Side-chain swaps in a minibinder against acetylpolyamine aminohydrolase

A tryptophan on a loop of acetylpolyamine aminohydrolase is the landmark of this site. Around it, other loops of the target present aromatic rings, a proline, glycines and a few charged groups to a helical minibinder of 65 residues. The structures and outcomes described here are all computed predictions, and none has been measured.

Target sequence: MKIVFHESFLETYTGDPAASPGRLDHALALVREVYPLVEPQPCAEEDVLLVHSRYHLESVRRDESVFPMALLAAGATIKASELAWSGEAAFALCRPPGHHASPDSCWGFCYFNNVAIAVQKMLRQGKVENALIIDFDLHYGDGTANTFAGNPAVVYRHVTGRDSASFVNDLETFLDGVRKADLLAVSAGFDRHVNDWGGLLSTKDYESMGEILAQFARERCQGRLFAALEGGYNAFSLGESLAAFCGGIAGQLG

Starting binder: QDEFERRQFDFFSRLHGTSPELQQRFIEIYQAVVREGATPRIRRAFDELVAEFERLKREGKLKEK

The landmark is target Trp197. At the start, binder Phe9 and Phe12 reach it from helix 1, and Phe26 and Tyr30 from helix 2. Every swap is made in the binder, and each design is compared with its parent, the best design up to that point.

Phe12Ile replaces a helix 1 ring that rests against target Pro17 and Trp197. The predicted effect is strongly positive, and this becomes the parent. Isoleucine keeps both partners, while binder Ser13 gains a hydrogen bond to target Asp16 and binder Arg6 loses its salt bridge to target Asp142. The more compact side chain probably lets the helix settle better against the loops.

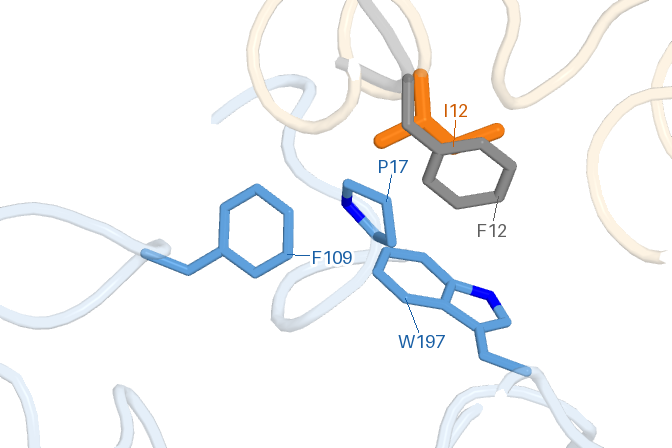
Phe12Ile, with the old side chain in gray, the new one in orange, and target Pro17, Phe109 and Trp197 in blue. Each close-up shows one of several predicted models, with close polar atoms joined by dashes; a bond that most other predictions lack is treated as absent in the text.

Ser13Gln lengthens the neighbouring residue, the one hydrogen bonded to target Asp16. Here the predicted effect is strongly negative, so serine stays. The binder has no reliable placement, leaving no contacts to interpret. Glutamine may be unable to reproduce the short reach of the serine hydroxyl.

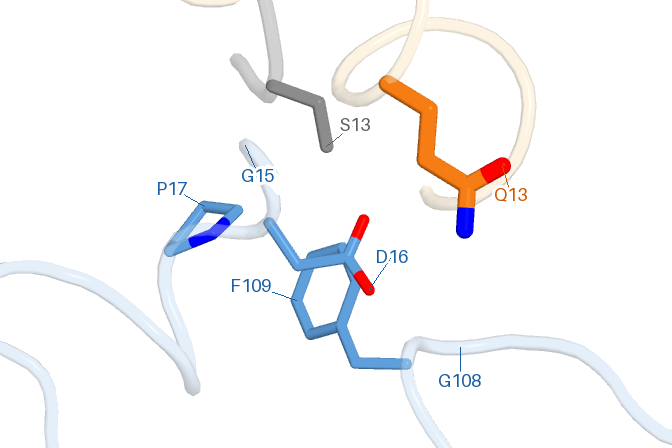
Ser13Gln beside target Gly15, Asp16, Pro17 and Phe109.

Arg41Glu reverses a charge on helix 3, where the arginine has no consistent contact with the target. The predicted effect is positive, and the swap is carried forward. Glutamate finds no lasting partner either, so the contacts do not explain the gain.

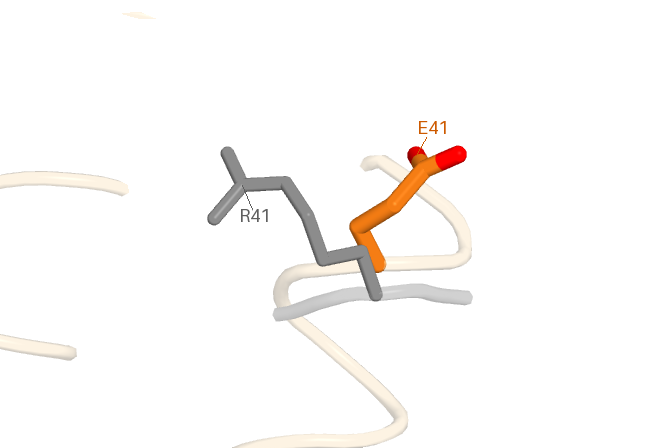
Arg41Glu, with no target residue near enough to be drawn.

Phe9Pro changes the helix 1 ring that sits among target Trp107, Gly108, Phe109, His139 and Trp197. Its predicted effect is negative by a wide margin, and the parent stands. No dependable complex emerges. Proline removes the aromatic surface and lacks the backbone NH that a helix uses, so both packing and helix geometry probably suffer.

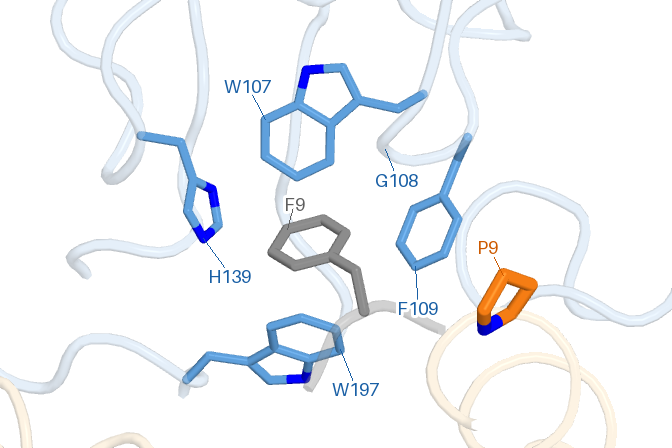
Phe9Pro laid onto the parent's pose, among target Trp107, Gly108, Phe109, His139 and Trp197.

Val34Ala trims a helix 2 residue that touches target Leu138 and Gly198. The design shows a large negative predicted effect and is set aside. Alanine still meets the glycine but no longer reaches the leucine, which suggests that this small hydrophobic contact helps seat helix 2.

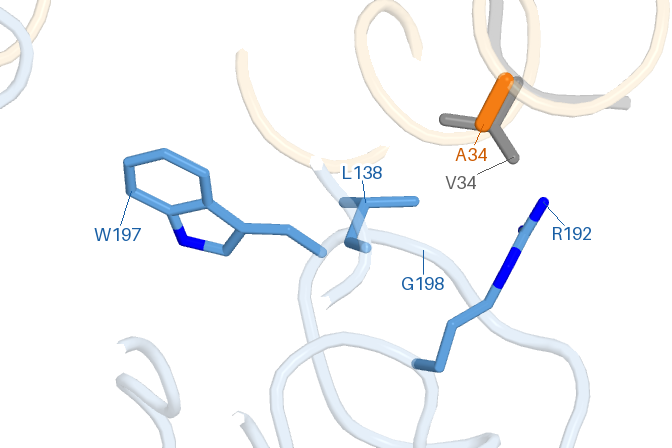
Val34Ala near target Leu138, Arg192, Trp197 and Gly198.

Ile12Lys puts a charge where the parent's isoleucine lies against target Pro17, Phe109 and Trp197. The predicted effect is sharply negative, and isoleucine remains. The binder cannot be placed with confidence. These rings would probably compensate poorly for the water that a lysine amine gives up on burial.

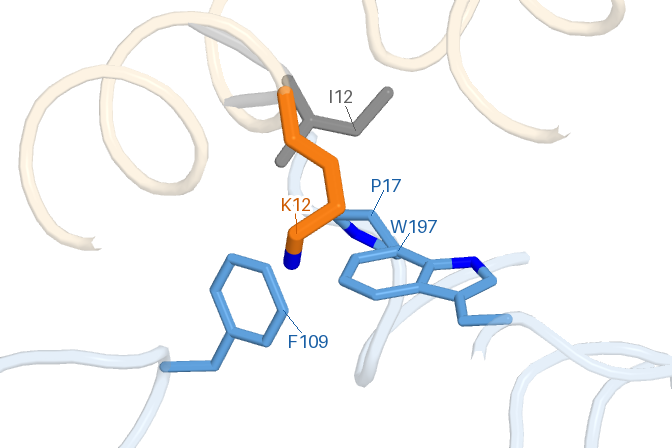
Ile12Lys laid onto the parent's pose, with target Pro17, Phe109 and Trp197.

Ile12Phe returns the starting ring to that same patch of target Pro17, Phe109 and Trp197. In prediction the effect is strongly negative, and the swap is dropped. Phenylalanine touches only the proline and tryptophan. Binder His16 also loses a hydrogen bond to target Ser20, and binder Val34 leaves target Gly198, so the larger ring seems to disturb the fit well beyond its own position.

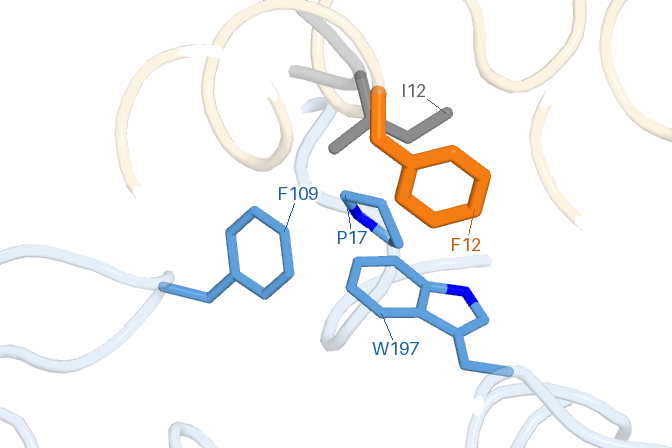
Ile12Phe beside target Pro17, Phe109 and Trp197.

His16Tyr/Arg35Asp combines two swaps. Binder His16, in the loop after helix 1, touches target Asp16 and Pro17 and hydrogen bonds to Ser20, while binder Arg35 on helix 2 has no regular partner. Together they have a positive predicted effect, and both enter the parent.

The binder shifts. Its Tyr16 lies against target Asp196 and Trp197 and hydrogen bonds to Asn234 and the Asn195 backbone, and its Asp35 forms a salt bridge with target Arg162. Binder Ser13 now touches target Trp197, and binder Gln23 bonds to the backbone of target Asp196 and Trp197. In exchange, binder Phe26 and Tyr30 leave that tryptophan, and Tyr30 gives up its bond to target His139. The longer reach of tyrosine and the new charge pairing could both help, but this design cannot separate them.

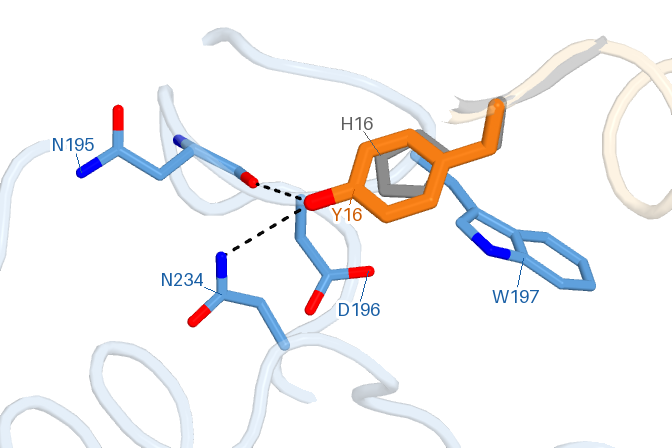
His16Tyr with target Asn195, Asp196, Trp197 and Asn234, the old binder laid onto the new pose.

Tyr30Gln alters a helix 2 residue that now leans on target Leu138 and hydrogen bonds to its backbone. The predicted effect is negative, so tyrosine is retained. Glutamine lies against target Trp197 in a shifted pose. Helix 1 picks up contacts elsewhere, but binder Phe9 and Ser13 leave the tryptophan and Tyr16 loses its bond to target Asn195. Tyr30 likely steadies the arrangement by packing and hydrogen bonding at once.

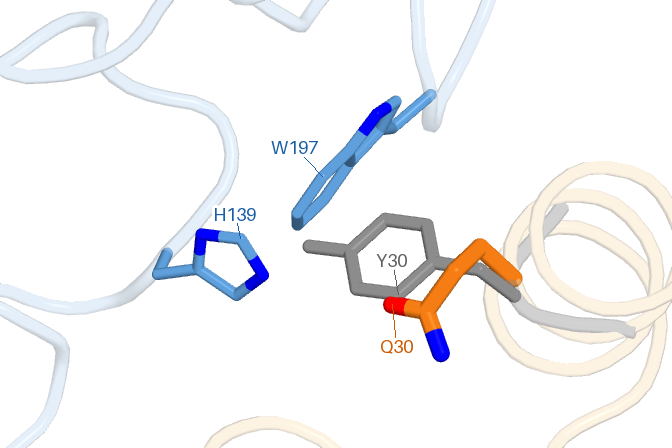
Tyr30Gln near target His139 and Trp197, the old binder laid onto the new pose.

Ile12Phe/Tyr30Gln replaces both the isoleucine, which in this parent touches target Trp197, and the tyrosine on target Leu138. The pair is strongly negative in its predicted effect and is not kept. With the binder displaced, Phe12 meets target Pro17, Phe109, Trp197 and Tyr233, and Gln30 packs and hydrogen bonds with target Trp197. Binder Tyr16, however, loses target Asn195 and Asp196. Since Tyr30Gln alone costs less, the ring at position 12 appears to add to the penalty despite its wider contacts.

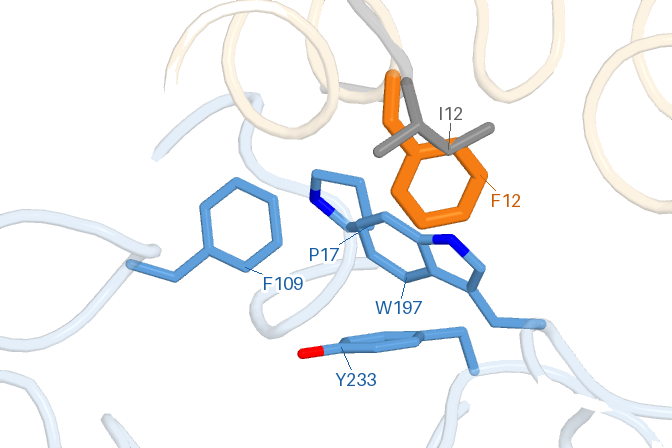
Ile12Phe among target Pro17, Phe109, Trp197 and Tyr233, the old binder laid onto the new pose.

Tyr16His restores histidine where tyrosine engages target Asn195, Asp196, Trp197 and Asn234, leaving binder Asp35 in place. A large negative effect is predicted, and the parent is unchanged. Histidine packs and hydrogen bonds with target Trp197 and Tyr233, the latter bond going to backbone, while binder Ser13 and Gln23 lose their hold on the tryptophan. This isolates Tyr16 as important in this parent, probably because it spans the target's two asparagines.

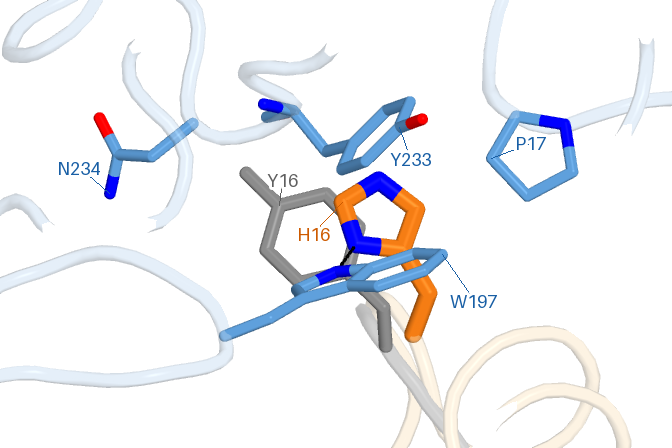
Tyr16His with target Pro17, Trp197, Tyr233 and Asn234, the old binder laid onto the new pose.

Phe9His brings a smaller, polar ring to the place phenylalanine occupies among target Trp107, Gly108, Phe109, His139 and Trp197. The predicted effect is heavily negative, so Phe9 stays. Histidine hydrogen bonds to target His139 but loses Phe109 and Trp197, and the binder moves. The new bond apparently does not repay the lost hydrophobic packing.

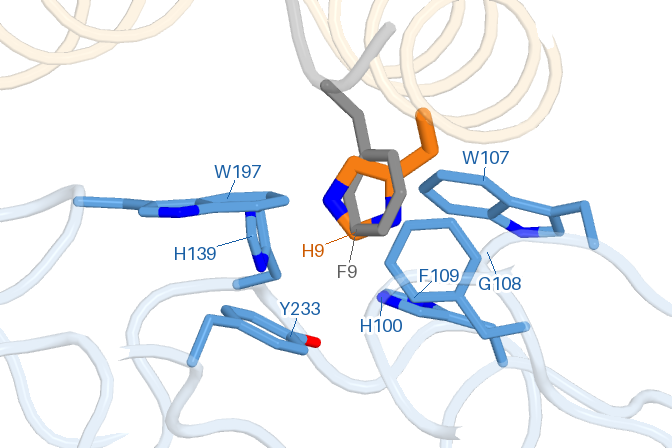
Phe9His among target His100, Trp107, Phe109, His139 and Trp197.

Gln31Thr shortens a helix 2 side chain that lies along target Arg162 and hydrogen bonds to Arg192. This swap has a negative predicted effect and is left behind. Threonine bonds to the backbone of target Trp197 instead, and in the altered pose binder Phe9 and Ser13 come off that residue. Glutamine's length is probably needed to reach the arginines.

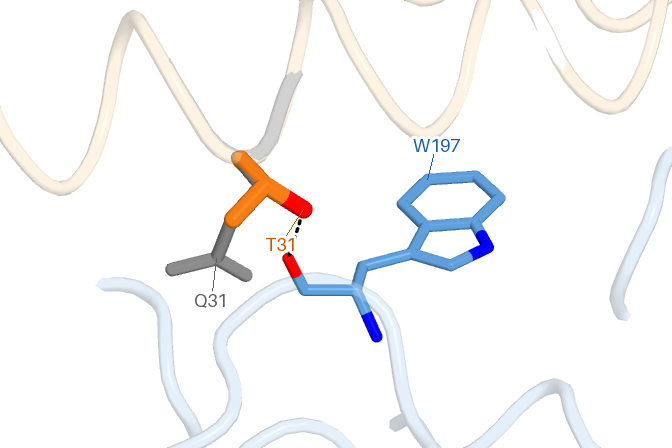
Gln31Thr beside target Trp197, the old binder laid onto the new pose.

Phe9Met offers a flexible hydrophobic chain in place of the ring between target Trp107, Gly108, Phe109, His139 and Trp197. The predicted effect is negative, though milder than with histidine, and the parent holds. Methionine keeps all of those target partners except Trp197, but the binder shifts and its Tyr16 loses target Asn195 and Asp196. Hydrophobic character seems to supply part of what is needed, and the shape of the phenyl ring the rest.

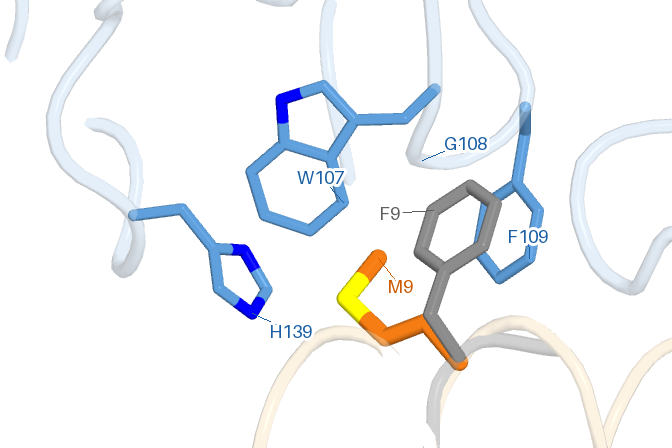
Phe9Met with target Trp107, Gly108, Phe109 and His139, the old binder laid onto the new pose.

Ser13Trp greatly enlarges a residue that now touches target Trp197. The predicted effect is about neutral, and the parent keeps serine. The new tryptophan retains that contact and spreads over target Asp16, Pro17 and Phe109. There appears to be room for bulk in this parent, so size alone is a poor explanation for the earlier glutamine result, yet the added contacts bring no clear benefit.

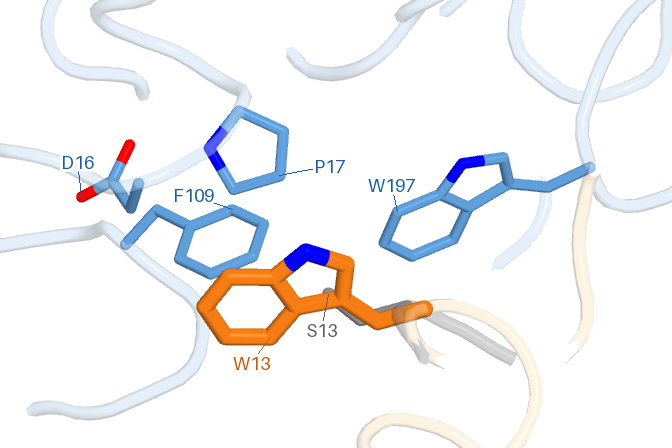
Ser13Trp beside target Asp16, Pro17, Phe109 and Trp197.

Tyr16Ile puts a branched hydrocarbon in place of the loop tyrosine that rests on target Asp196 and Trp197 and bonds to Asn195 and Asn234. The predicted effect is decidedly large and negative, and tyrosine stays. Isoleucine touches only target Pro17, and binder Gln31 loses its bond to target Arg192. Taken with the histidine result, this suggests that the position needs both the ring's reach and the hydroxyl at its tip.

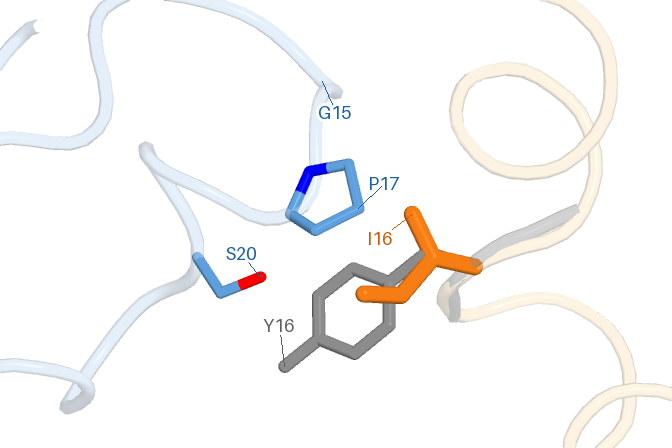
Tyr16Ile near target Gly15, Pro17 and Ser20, the old binder laid onto the new pose.

Ser13Phe/Asp35Tyr places rings where serine touches target Trp197 and aspartate pairs with target Arg162. Their joint predicted effect is strongly negative, and neither is kept. In a shifted pose, Phe13 lies on target Gly15 and Asp16, while Tyr35 touches target Leu200 and bonds to the backbone of Gly198 and Gly199. The salt bridge is gone, and binder Tyr16 leaves target Asn195, Asp196 and Trp197. Because position 13 tolerates tryptophan, the lost aspartate is a reasonable suspect, but neither swap is tested alone.

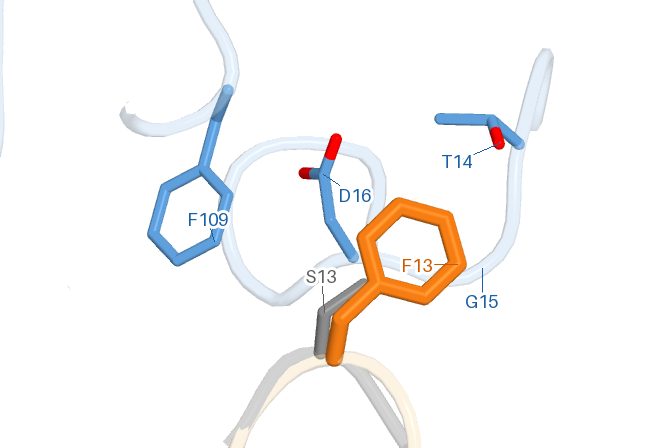
Ser13Phe near target Thr14, Gly15, Asp16 and Phe109, the old binder laid onto the new pose.

Arg6Glu/Phe9Trp changes two helix 1 residues that share target Trp107, with the phenylalanine also touching target Gly108, Phe109, His139 and Trp197. The prediction is a large negative effect, and the parent stands. Glu6 makes no stable contact, Trp9 keeps the old ring's partners except target Trp197, and the shifted binder's Tyr16 moves toward target Pro17 and Ser20. Glutamate may be repelled by target Asp142, which arginine pairs with in several poses, or the indole may be too large. The two causes cannot be told apart here.

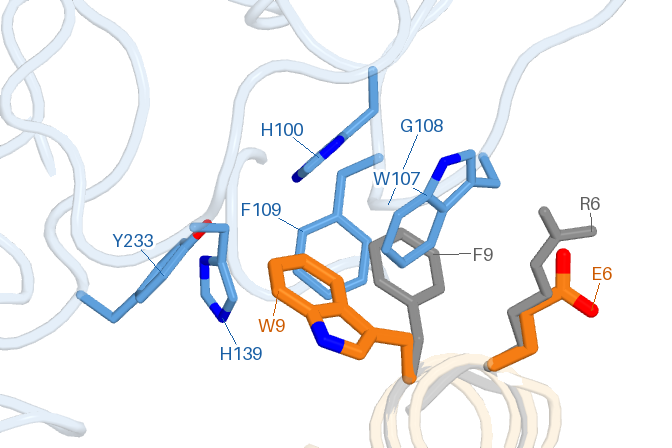
Arg6Glu/Phe9Trp with target His100, Trp107, Phe109, His139 and Tyr233, the old binder laid onto the new pose.

The best design of the series is Phe12Ile/His16Tyr/Arg35Asp/Arg41Glu. It ranks far above the start, and its interface is predicted with confidence.

Final binder: QDEFERRQFDFISRLYGTSPELQQRFIEIYQAVVDEGATPEIRRAFDELVAEFERLKREGKLKEK

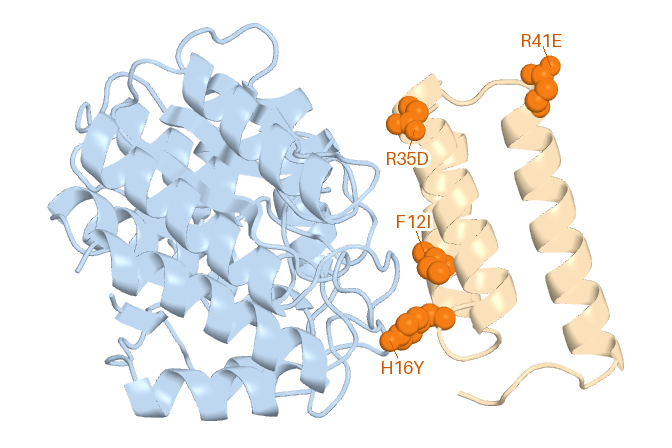
The whole final complex, with the target in pale blue, the binder in pale orange and the side chains that differ from the start as orange spheres.

The predictions favor a binder that gathers around target Trp197 and hydrogen bonds to the backbone of its loop. On helix 1, that means phenylalanine at position 9 to fill the aromatic pocket and a compact hydrophobic residue, isoleucine, at 12, with Arg6 lying on target Trp107. Serine suffices at 13, where tryptophan is tolerated. In the following loop, tyrosine is preferred at 16, linking target Asn195 and Asn234.

On helix 2, the favored design has Gln23 bonding to the target's loop backbone, Tyr30 against target Leu138, and a long polar Gln31 and an acidic Asp35 facing the target's arginines. Valine is preferred to alanine at 34 and ends up against target Thr160. Glutamate is favored at 41, although no contact explains why.

The predictions argue against proline, histidine or methionine at binder position 9, lysine or phenylalanine at 12, glutamine at 13, and shorter side chains at 16, 30, 31 and 34. They also give little reward for extra contacts as such, since several designs that gain them rank lower while loosening their hold on the target's Trp197 loop.